User: The target is dihydroneopterin aldolase from Tepidiphilus: MDSIFIEGLRVEARVGVYAREQVAPQSLTIDLSLGIPPEAGRGDELATTIDYARVIDRVKEELAGRHFRLLERLGEHLVGMLFAEFDASWVRVKIAKIGVRPEVKNVGILLERRRDVG

The starting nanobody, numbered sequentially like the target: QVQLQESGGGLVQPGGSLRLSCAASGFIFYDNDMYWVRQAPEKGLEWVSTISGGDDNTYYKDSVKGRFTVSRDNAKNTLYLQMNSLKPEDAAQYYCARYEVSRYRGTVKEYRGQGTQVTVSS

Modelled complex:
């Protein structure tokens, strides 16, 4: 229900299927929301909540040195890492490229995933 | 069917070493990120380490950096965690894990094995 969010995170990532896209990183903008676990913030200590600074660092590290052909795959990769490393109850990730076409400001993908408790 | 089986836990003195193994099957191992997580009594699950699929980059929780090393053998579908300089606070049930993101269902499914117990006592 409650979430921590990060808006406008600028990252460099290798994304695309064309040769020039595979050899040079592109700037992307990423928005993240992570569902807060029930125990988060209970003790007014960092250890009891999601550390957004660490989230930012891990996103940057995870994208460094990797190549994705599709934004969808990049998004799914980040979702998996966020669930694995940050104990989020749900995750929303929006990834955007700028300047793809002169008539559009941004184009990208939005993923929402929740933990399968089955 | 995804299956993960951990082994290599045991009793060790502070400062000692253990090497954990995780046998994996039922998915394409080499291109999947793999994780080590642990759970101490009456505590939640705590992330320990990640090894990326494809490029084998490694990442660690700060408290274990320099002491633990994650690795994988893609020919044997096996994940490893070398734990050196063990401390009492490292005592826990250790699990290897895989997270499956499903676009179709809009979910993330966690797969873990039964775990292997690490006990550190003087």
């Amino acid at each position: 229900m409650d979430s921590i969010f990060i808006e406008g995170l600028r990252v460099e990532a290798r994304v695309g299927v064309y040769a020039r896209e595979q050899v040079a990183p592109q700037s992307l903008t990423i928005d993240l929301s992570l569902g807060i676990p029930p125990e988060a913030g209970r003790g007014d200590e960092l250890a009891t909540t999601i550390d957004y600074a660490r989230v930012i660092d891990r996103v940057k590290e995870e994208l460094a040195g990797r190549h994705f052909r599709l934004l969808e795959r990049l998004g799914e990769h980040l979702v998996g890492m966020l669930f694995a490393e940050f104990d989020a109850s749900w995750v929303r990730v929006k990834i955007a490229k700028i300047g793809v076409r002169p008539e559009v400001k941004n184009v990208g993908i939005l993923l929402e995933r929740r933990r399968d408790v089955g | 069917q995804v299956q993960l089986q951990e082994s290599g836990g045991g009793l060790v003195q502070p400062g000692g070493s253990l090497r954990l193994s995780c046998a994996a099957s039922g998915f394409i191992f080499y291109d999947n990120d793999m994780y080590w997580v642990r759970q101490a009594p009456e505590k939640g699950l705590e992330w320990v380490s990640t090894i990326s699929g494809g490029d084998d980059n490694t990442y660690y929780k700060d408290s274990v950096k320099g002491r633990f090393t994650v690795s994988r053998d893609n020919a044997k579908n096996t994940l490893y965690l070398q734990m050196n300089s063990l401390k009492p606070e490292d005592a826990a049930q250790y699990y290897c894990a895989r997270y499956e993101v499903s676009r179709y269902r809009g979910t993330v499914k966690e797969y873990r094995g039964q775990g292997t117990q690490v006990t550190v006592s003087s």

Expert: Every structure and outcome here is a computed prediction, unconfirmed by experiment.

User: What does D55T+Y99E do to the binder?

Expert: Asp55 in CDR2 grazes target Gly65 and Arg66, while Tyr99 in CDR3 rests on target Phe83 and Ala84. The step is strongly disfavored by the calculation. No reliable pose emerges. A charge against that nonpolar patch is a plausible cause, though neither substitution is isolated.

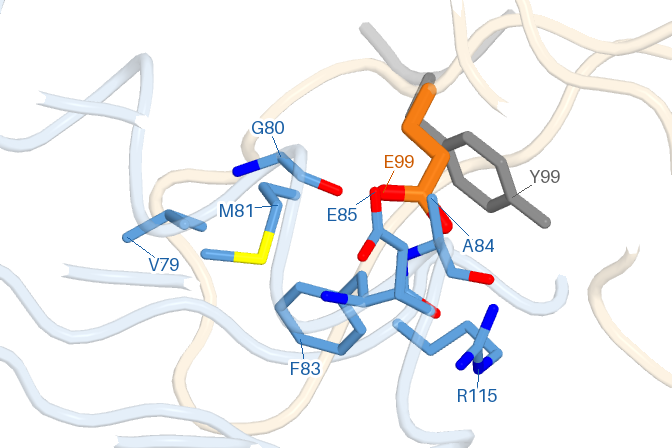
Y99E overlaid on the earlier pose near target Phe83 and Ala84, with the old side chain gray, the new orange and the target blue. Here and below, any dashes link polar atoms that lie close in one sampled model; only those that persist from model to model count as bonds in the text.

User: And S52N?

Expert: Ser52 in CDR2 hydrogen-bonds to target Arg66. The substitution is predicted to be advantageous and enters the incumbent. Asn52 bonds to target Glu62 instead, probably because its longer amide reaches the carboxylate.

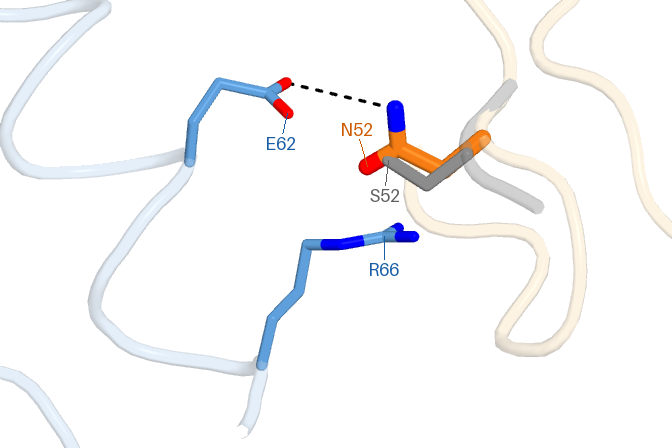
S52N beside target Glu62 and Arg66.

User: What about R103K?

Expert: Arg103 in CDR3 touches target Glu72 and forms a salt bridge with target Glu76, near the target's like-charged Arg113. Lysine is predicted to be tolerated without gain, so arginine stays. Lys103 only brushes target Glu76 and Arg113, and binder Lys109 leaves target Asp116, suggesting these contacts add little overall.

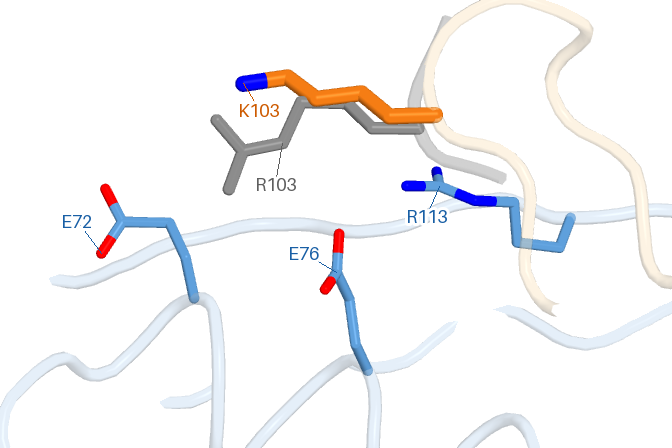
R103K among target Glu72, Glu76 and Arg113.

User: How does T50V+G53A fare?

Expert: In CDR2, Thr50 hydrogen-bonds to target Glu85 and Gly53 skims target Arg66. The pair is predicted to be severely damaging. Ala53 still skims that arginine, while Val50 hardly meets target Arg58 and Glu85. Binder Thr107 gains target Arg114, and binder Arg103 loses target Glu72. Valine has threonine's shape without its hydroxyl, so the lost bond is the likelier cause, though alanine may contribute.

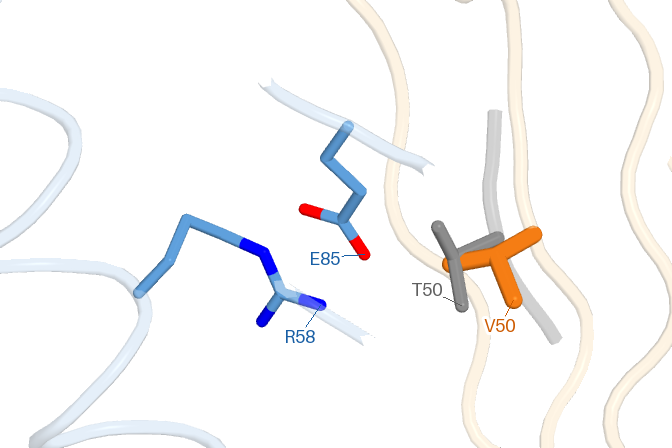
T50V near target Arg58 and Glu85.

User: What happens with N52Y?

Expert: Asn52 holds the hydrogen bond to target Glu62. Tyrosine is heavily disfavored by the calculation. The binder cannot be placed with confidence, perhaps because the ring is too large for this polar spot.

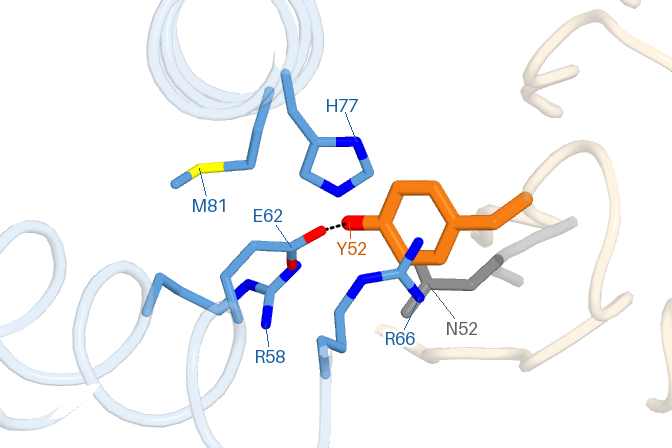
N52Y with target Glu62, Arg66 and His77.

User: And Y35F?

Expert: Tyr35 in CDR1 lies against Ala84 and Glu85 on a target helix. The step is predicted to be neutral, and the incumbent keeps tyrosine. Phe35 makes the same contacts, so the hydroxyl appears dispensable.

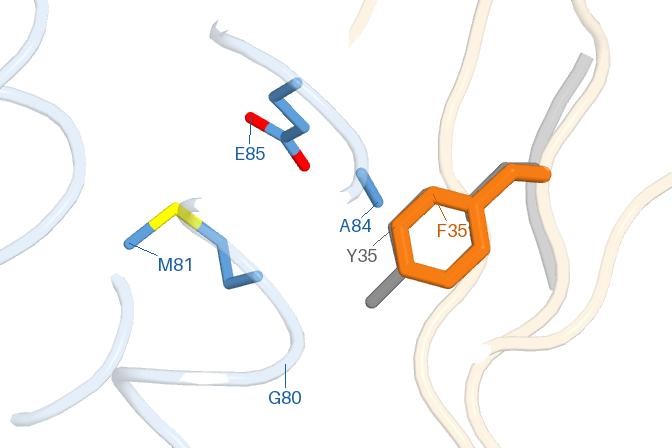
Y35F beside target Ala84 and Glu85.

User: What does V108R do?

Expert: Val108 in CDR3 nestles against target Phe83 and Arg113, its backbone hydrogen-bonded to those of target Arg114 and Asp116. Arginine is predicted to be highly damaging. There is no dependable pose, but a long cation probably fits poorly among the target strand's arginines.

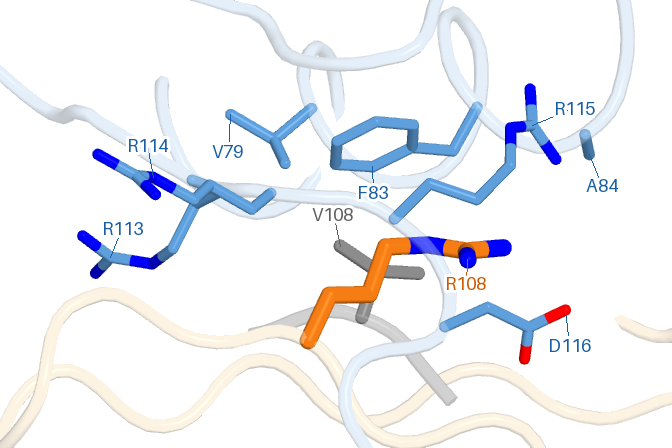
V108R near target Phe83, Arg113 and Arg115.

User: What about R103K+V108W?

Expert: Arg103 pairs with target Glu76, and Val108 sits against target Phe83 and Arg113. The calculation strongly disfavors this step. Trp108 keeps the backbone bonds and touches target Phe83 and Arg115, but Lys103 has no lasting contact. Binder Val101, Ser102 and Arg105 lose their links to target Glu76, Arg113 and Asp116, respectively. Since R103K alone is tolerated, tryptophan's bulk probably displaces the loop.

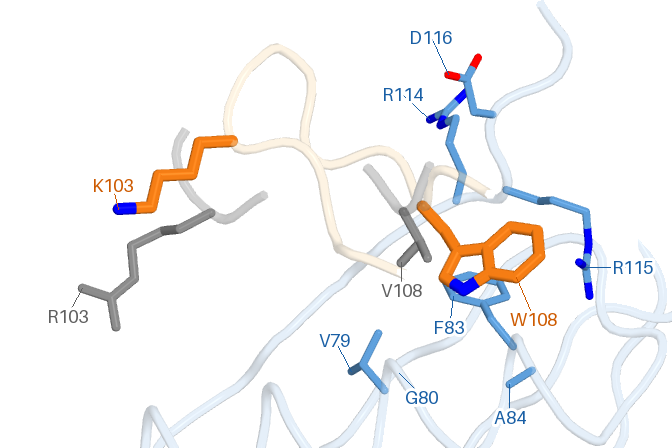
R103K+V108W with target Phe83, Arg114, Arg115 and Asp116.

User: And D33Y+V108M?

Expert: Asp33 in CDR1 lies near the like-charged target Glu62, while Val108 contacts target Phe83 and the adjacent strand. The combination is predicted to be very damaging. No trustworthy pose remains. Added bulk at either site may outweigh any relief of repulsion.

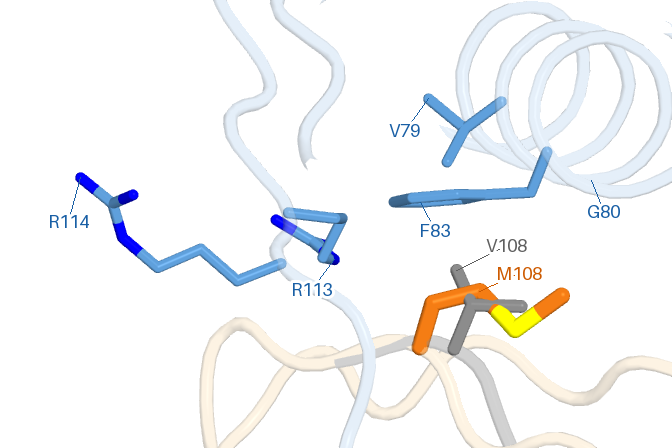
V108M near target Val79, Phe83 and Arg113.

User: How about Y35D+Y99F?

Expert: Both tyrosines touch target Ala84, with Tyr35 also on target Glu85 and Tyr99 on target Phe83. The pair is sharply disfavored by the calculation. The pose is uncertain. Asp35 removes a ring and brings negative charge toward target Glu85, which seems more disruptive than Y99F, although the two are not separated.

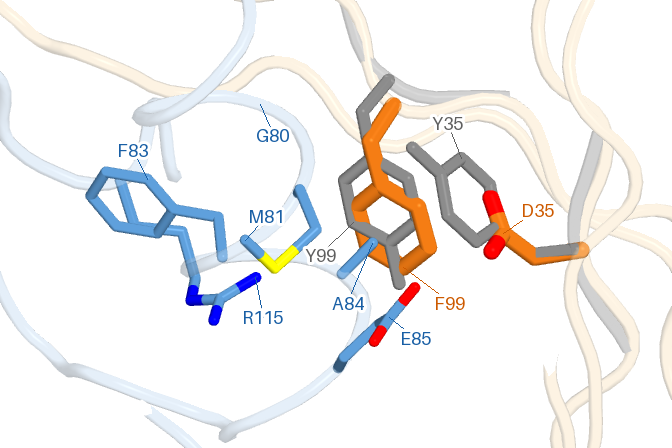
Y35D+Y99F overlaid on the earlier pose near target Phe83, Ala84 and Glu85.

User: What comes of Y99M+V108A?

Expert: Tyr99 covers target Phe83 and Ala84, and Val108 meets target Phe83 and Arg113. The step is favored by the calculation, and both substitutions join Asn52 in the incumbent. Met99 keeps both contacts and adds target Gly80. Ala108 retains target Phe83 and the backbone bonds but releases target Arg113. Binder Arg103 shifts from target Glu72 onto that arginine, and binder Arg105 loses its salt bridge to target Asp116. Flexible methionine and small alanine may fit the helix more closely, but neither can be credited alone.

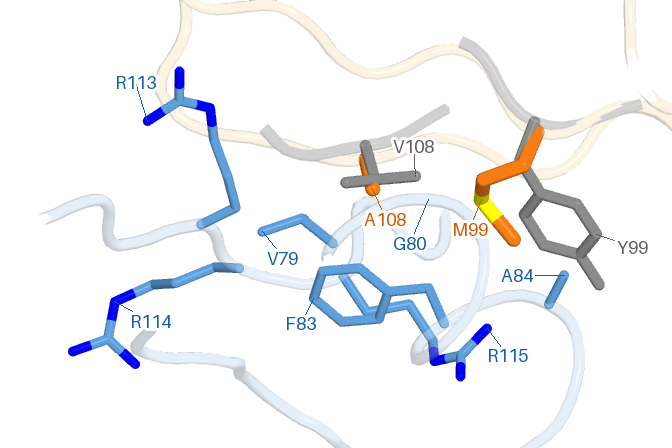
Y99M+V108A around target Gly80, Phe83 and Ala84.

User: And Y35G?

Expert: Tyr35 now leans on target Ala84. Glycine is predicted to be severely damaging. No convincing pose forms. Given that phenylalanine is tolerated, the ring seems to supply important packing.

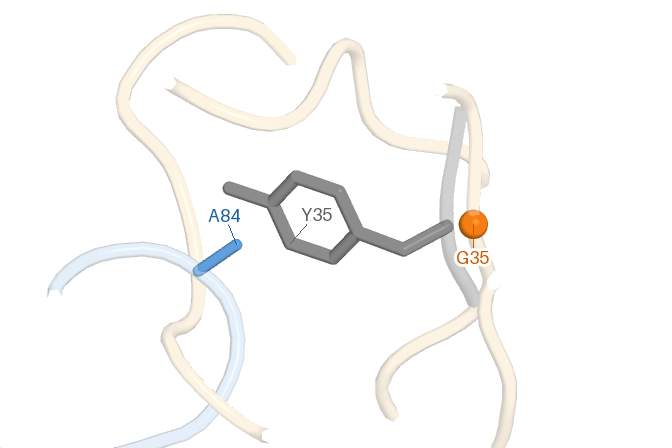
Y35G overlaid on the earlier pose beside target Ala84.

User: What about N52F+A108T?

Expert: In this incumbent, Asn52 lightly touches target Glu62 and Arg66, while Ala108 meets target Phe83 and bonds to the target backbone. The calculation heavily disfavors the pair. The binder's placement is unresolved. Phe52 may crowd its site as tyrosine seems to, and polar Thr108 may suit the nonpolar patch poorly.

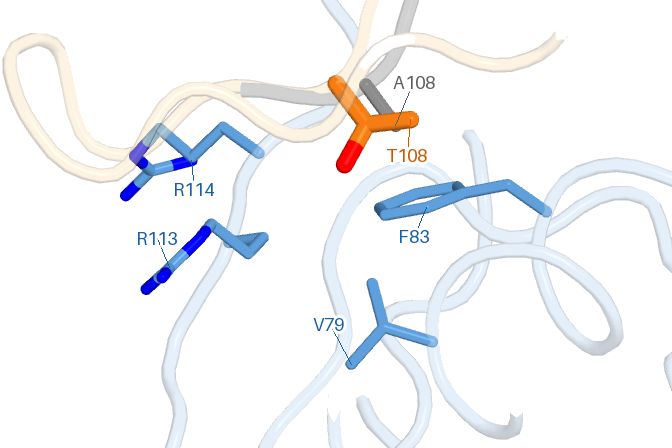
A108T near target Val79, Phe83 and Arg114.

User: How does D55N+E110M fare?

Expert: Asp55 now forms a salt bridge with target Arg66, and Glu110 in CDR3 has no consistent partner on the target. The pair is predicted to be advantageous and enters the incumbent. Asn55 only grazes target Gly65 and Arg66, and Met110 just reaches target Ala84. These contacts do not explain the gain.

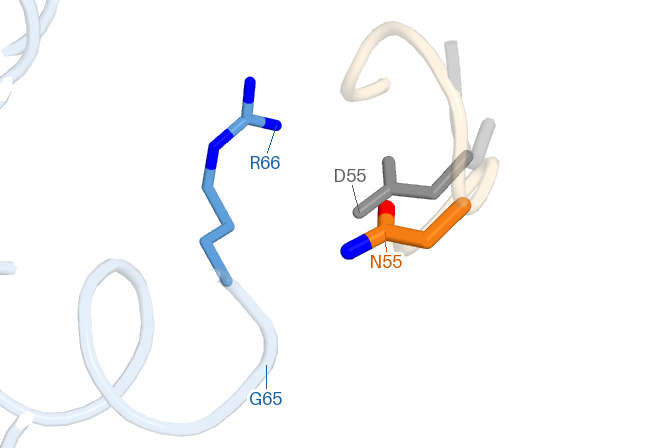
D55N beside target Gly65 and Arg66.

User: And Y35L+T107W?

Expert: Tyr35 rests on target Ala84, and Thr107 in CDR3 on target Asp116. This step is predicted to be highly damaging. It yields no reliable pose. Leucine may replace the flat ring poorly, or tryptophan may disturb the neighboring backbone pairing.

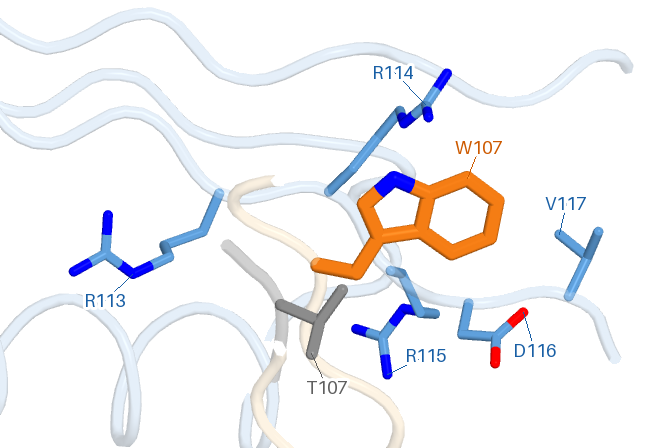
T107W near target Arg114, Arg115 and Asp116.

User: What does M99G do?

Expert: Met99 spans target Gly80, Phe83 and Ala84. Glycine is strongly disfavored by the calculation. Gly99 makes no stable contact, and binder Val101 and Ser102 lose target Arg113 while binder Thr107 loses target Asp116. The side chain probably both covers the helix and braces CDR3.

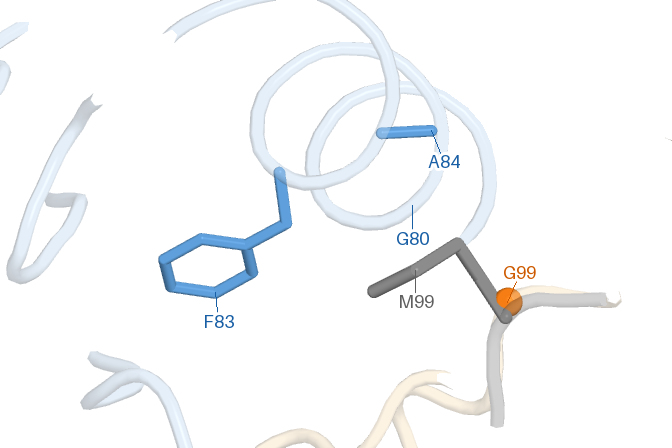
M99G with target Gly80, Phe83 and Ala84.

User: What about N52L+Y59F?

Expert: Asn52 hydrogen-bonds to target Glu62, and Tyr59 in CDR2 lies against target Arg58 and Glu61. The pair is predicted to be damaging. Phe59 preserves its contacts, whereas Leu52 merely brushes target Glu62, Arg66 and His77, so the missing hydrogen bond is the likelier cause.

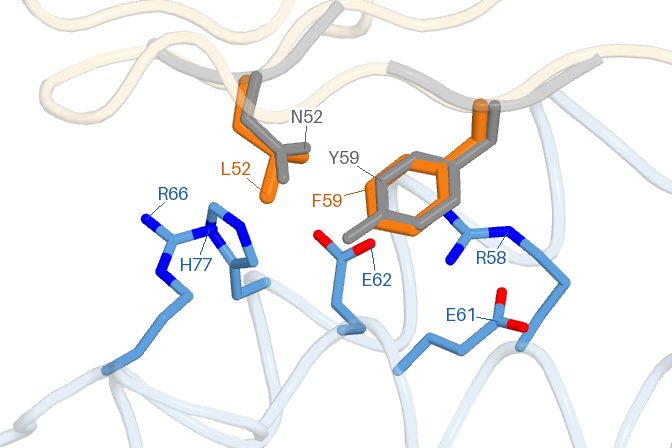
N52L+Y59F near target Arg58, Glu61, Glu62 and Arg66.

User: Which design ranks highest overall?

Expert: The incumbent carrying S52N+D55N+Y99M+V108A+E110M is strongly favored over the start, with a confidently predicted interface: QVQLQESGGGLVQPGGSLRLSCAASGFIFYDNDMYWVRQAPEKGLEWVSTINGGNDNTYYKDSVKGRFTVSRDNAKNTLYLQMNSLKPEDAAQYYCARMEVSRYRGTAKMYRGQGTQVTVSS

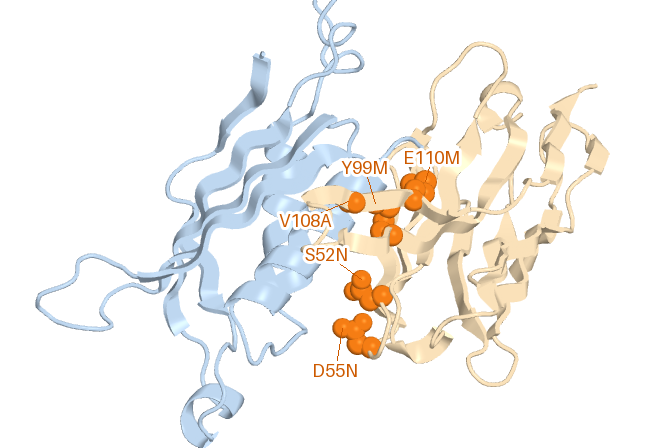
The whole final complex, with the target pale blue, the binder pale orange and side chains that differ from the start as orange spheres.

User: What does this target want from a binder?

Expert: The predictions favor uncharged packing over target Gly80, Phe83 and Ala84. That means an aromatic ring at binder position 35, a substantial side chain at 99 and a small nonpolar one at 108, with Met99 and Ala108 the best pairing seen. Alongside, the backbones of binder Gly106 and Ala108 pair with target Arg114, and Ala108 also with target Asp116.

In CDR2, they favor compact hydrogen-bond donors: Thr50 for target Glu85 and Asn52 for target Glu62. Binder Asn55 and Met110 are favored together, while the salt bridges from binder positions 55 and 103 appear dispensable.

They disfavor glycine at binder position 35 or 99, tyrosine at 52 and arginine at 108. Less certainly, since the evidence comes from combined substitutions, they argue against acids at 35 or 99, other large hydrophobic residues at 52 or 108, and losing the hydroxyl at 50.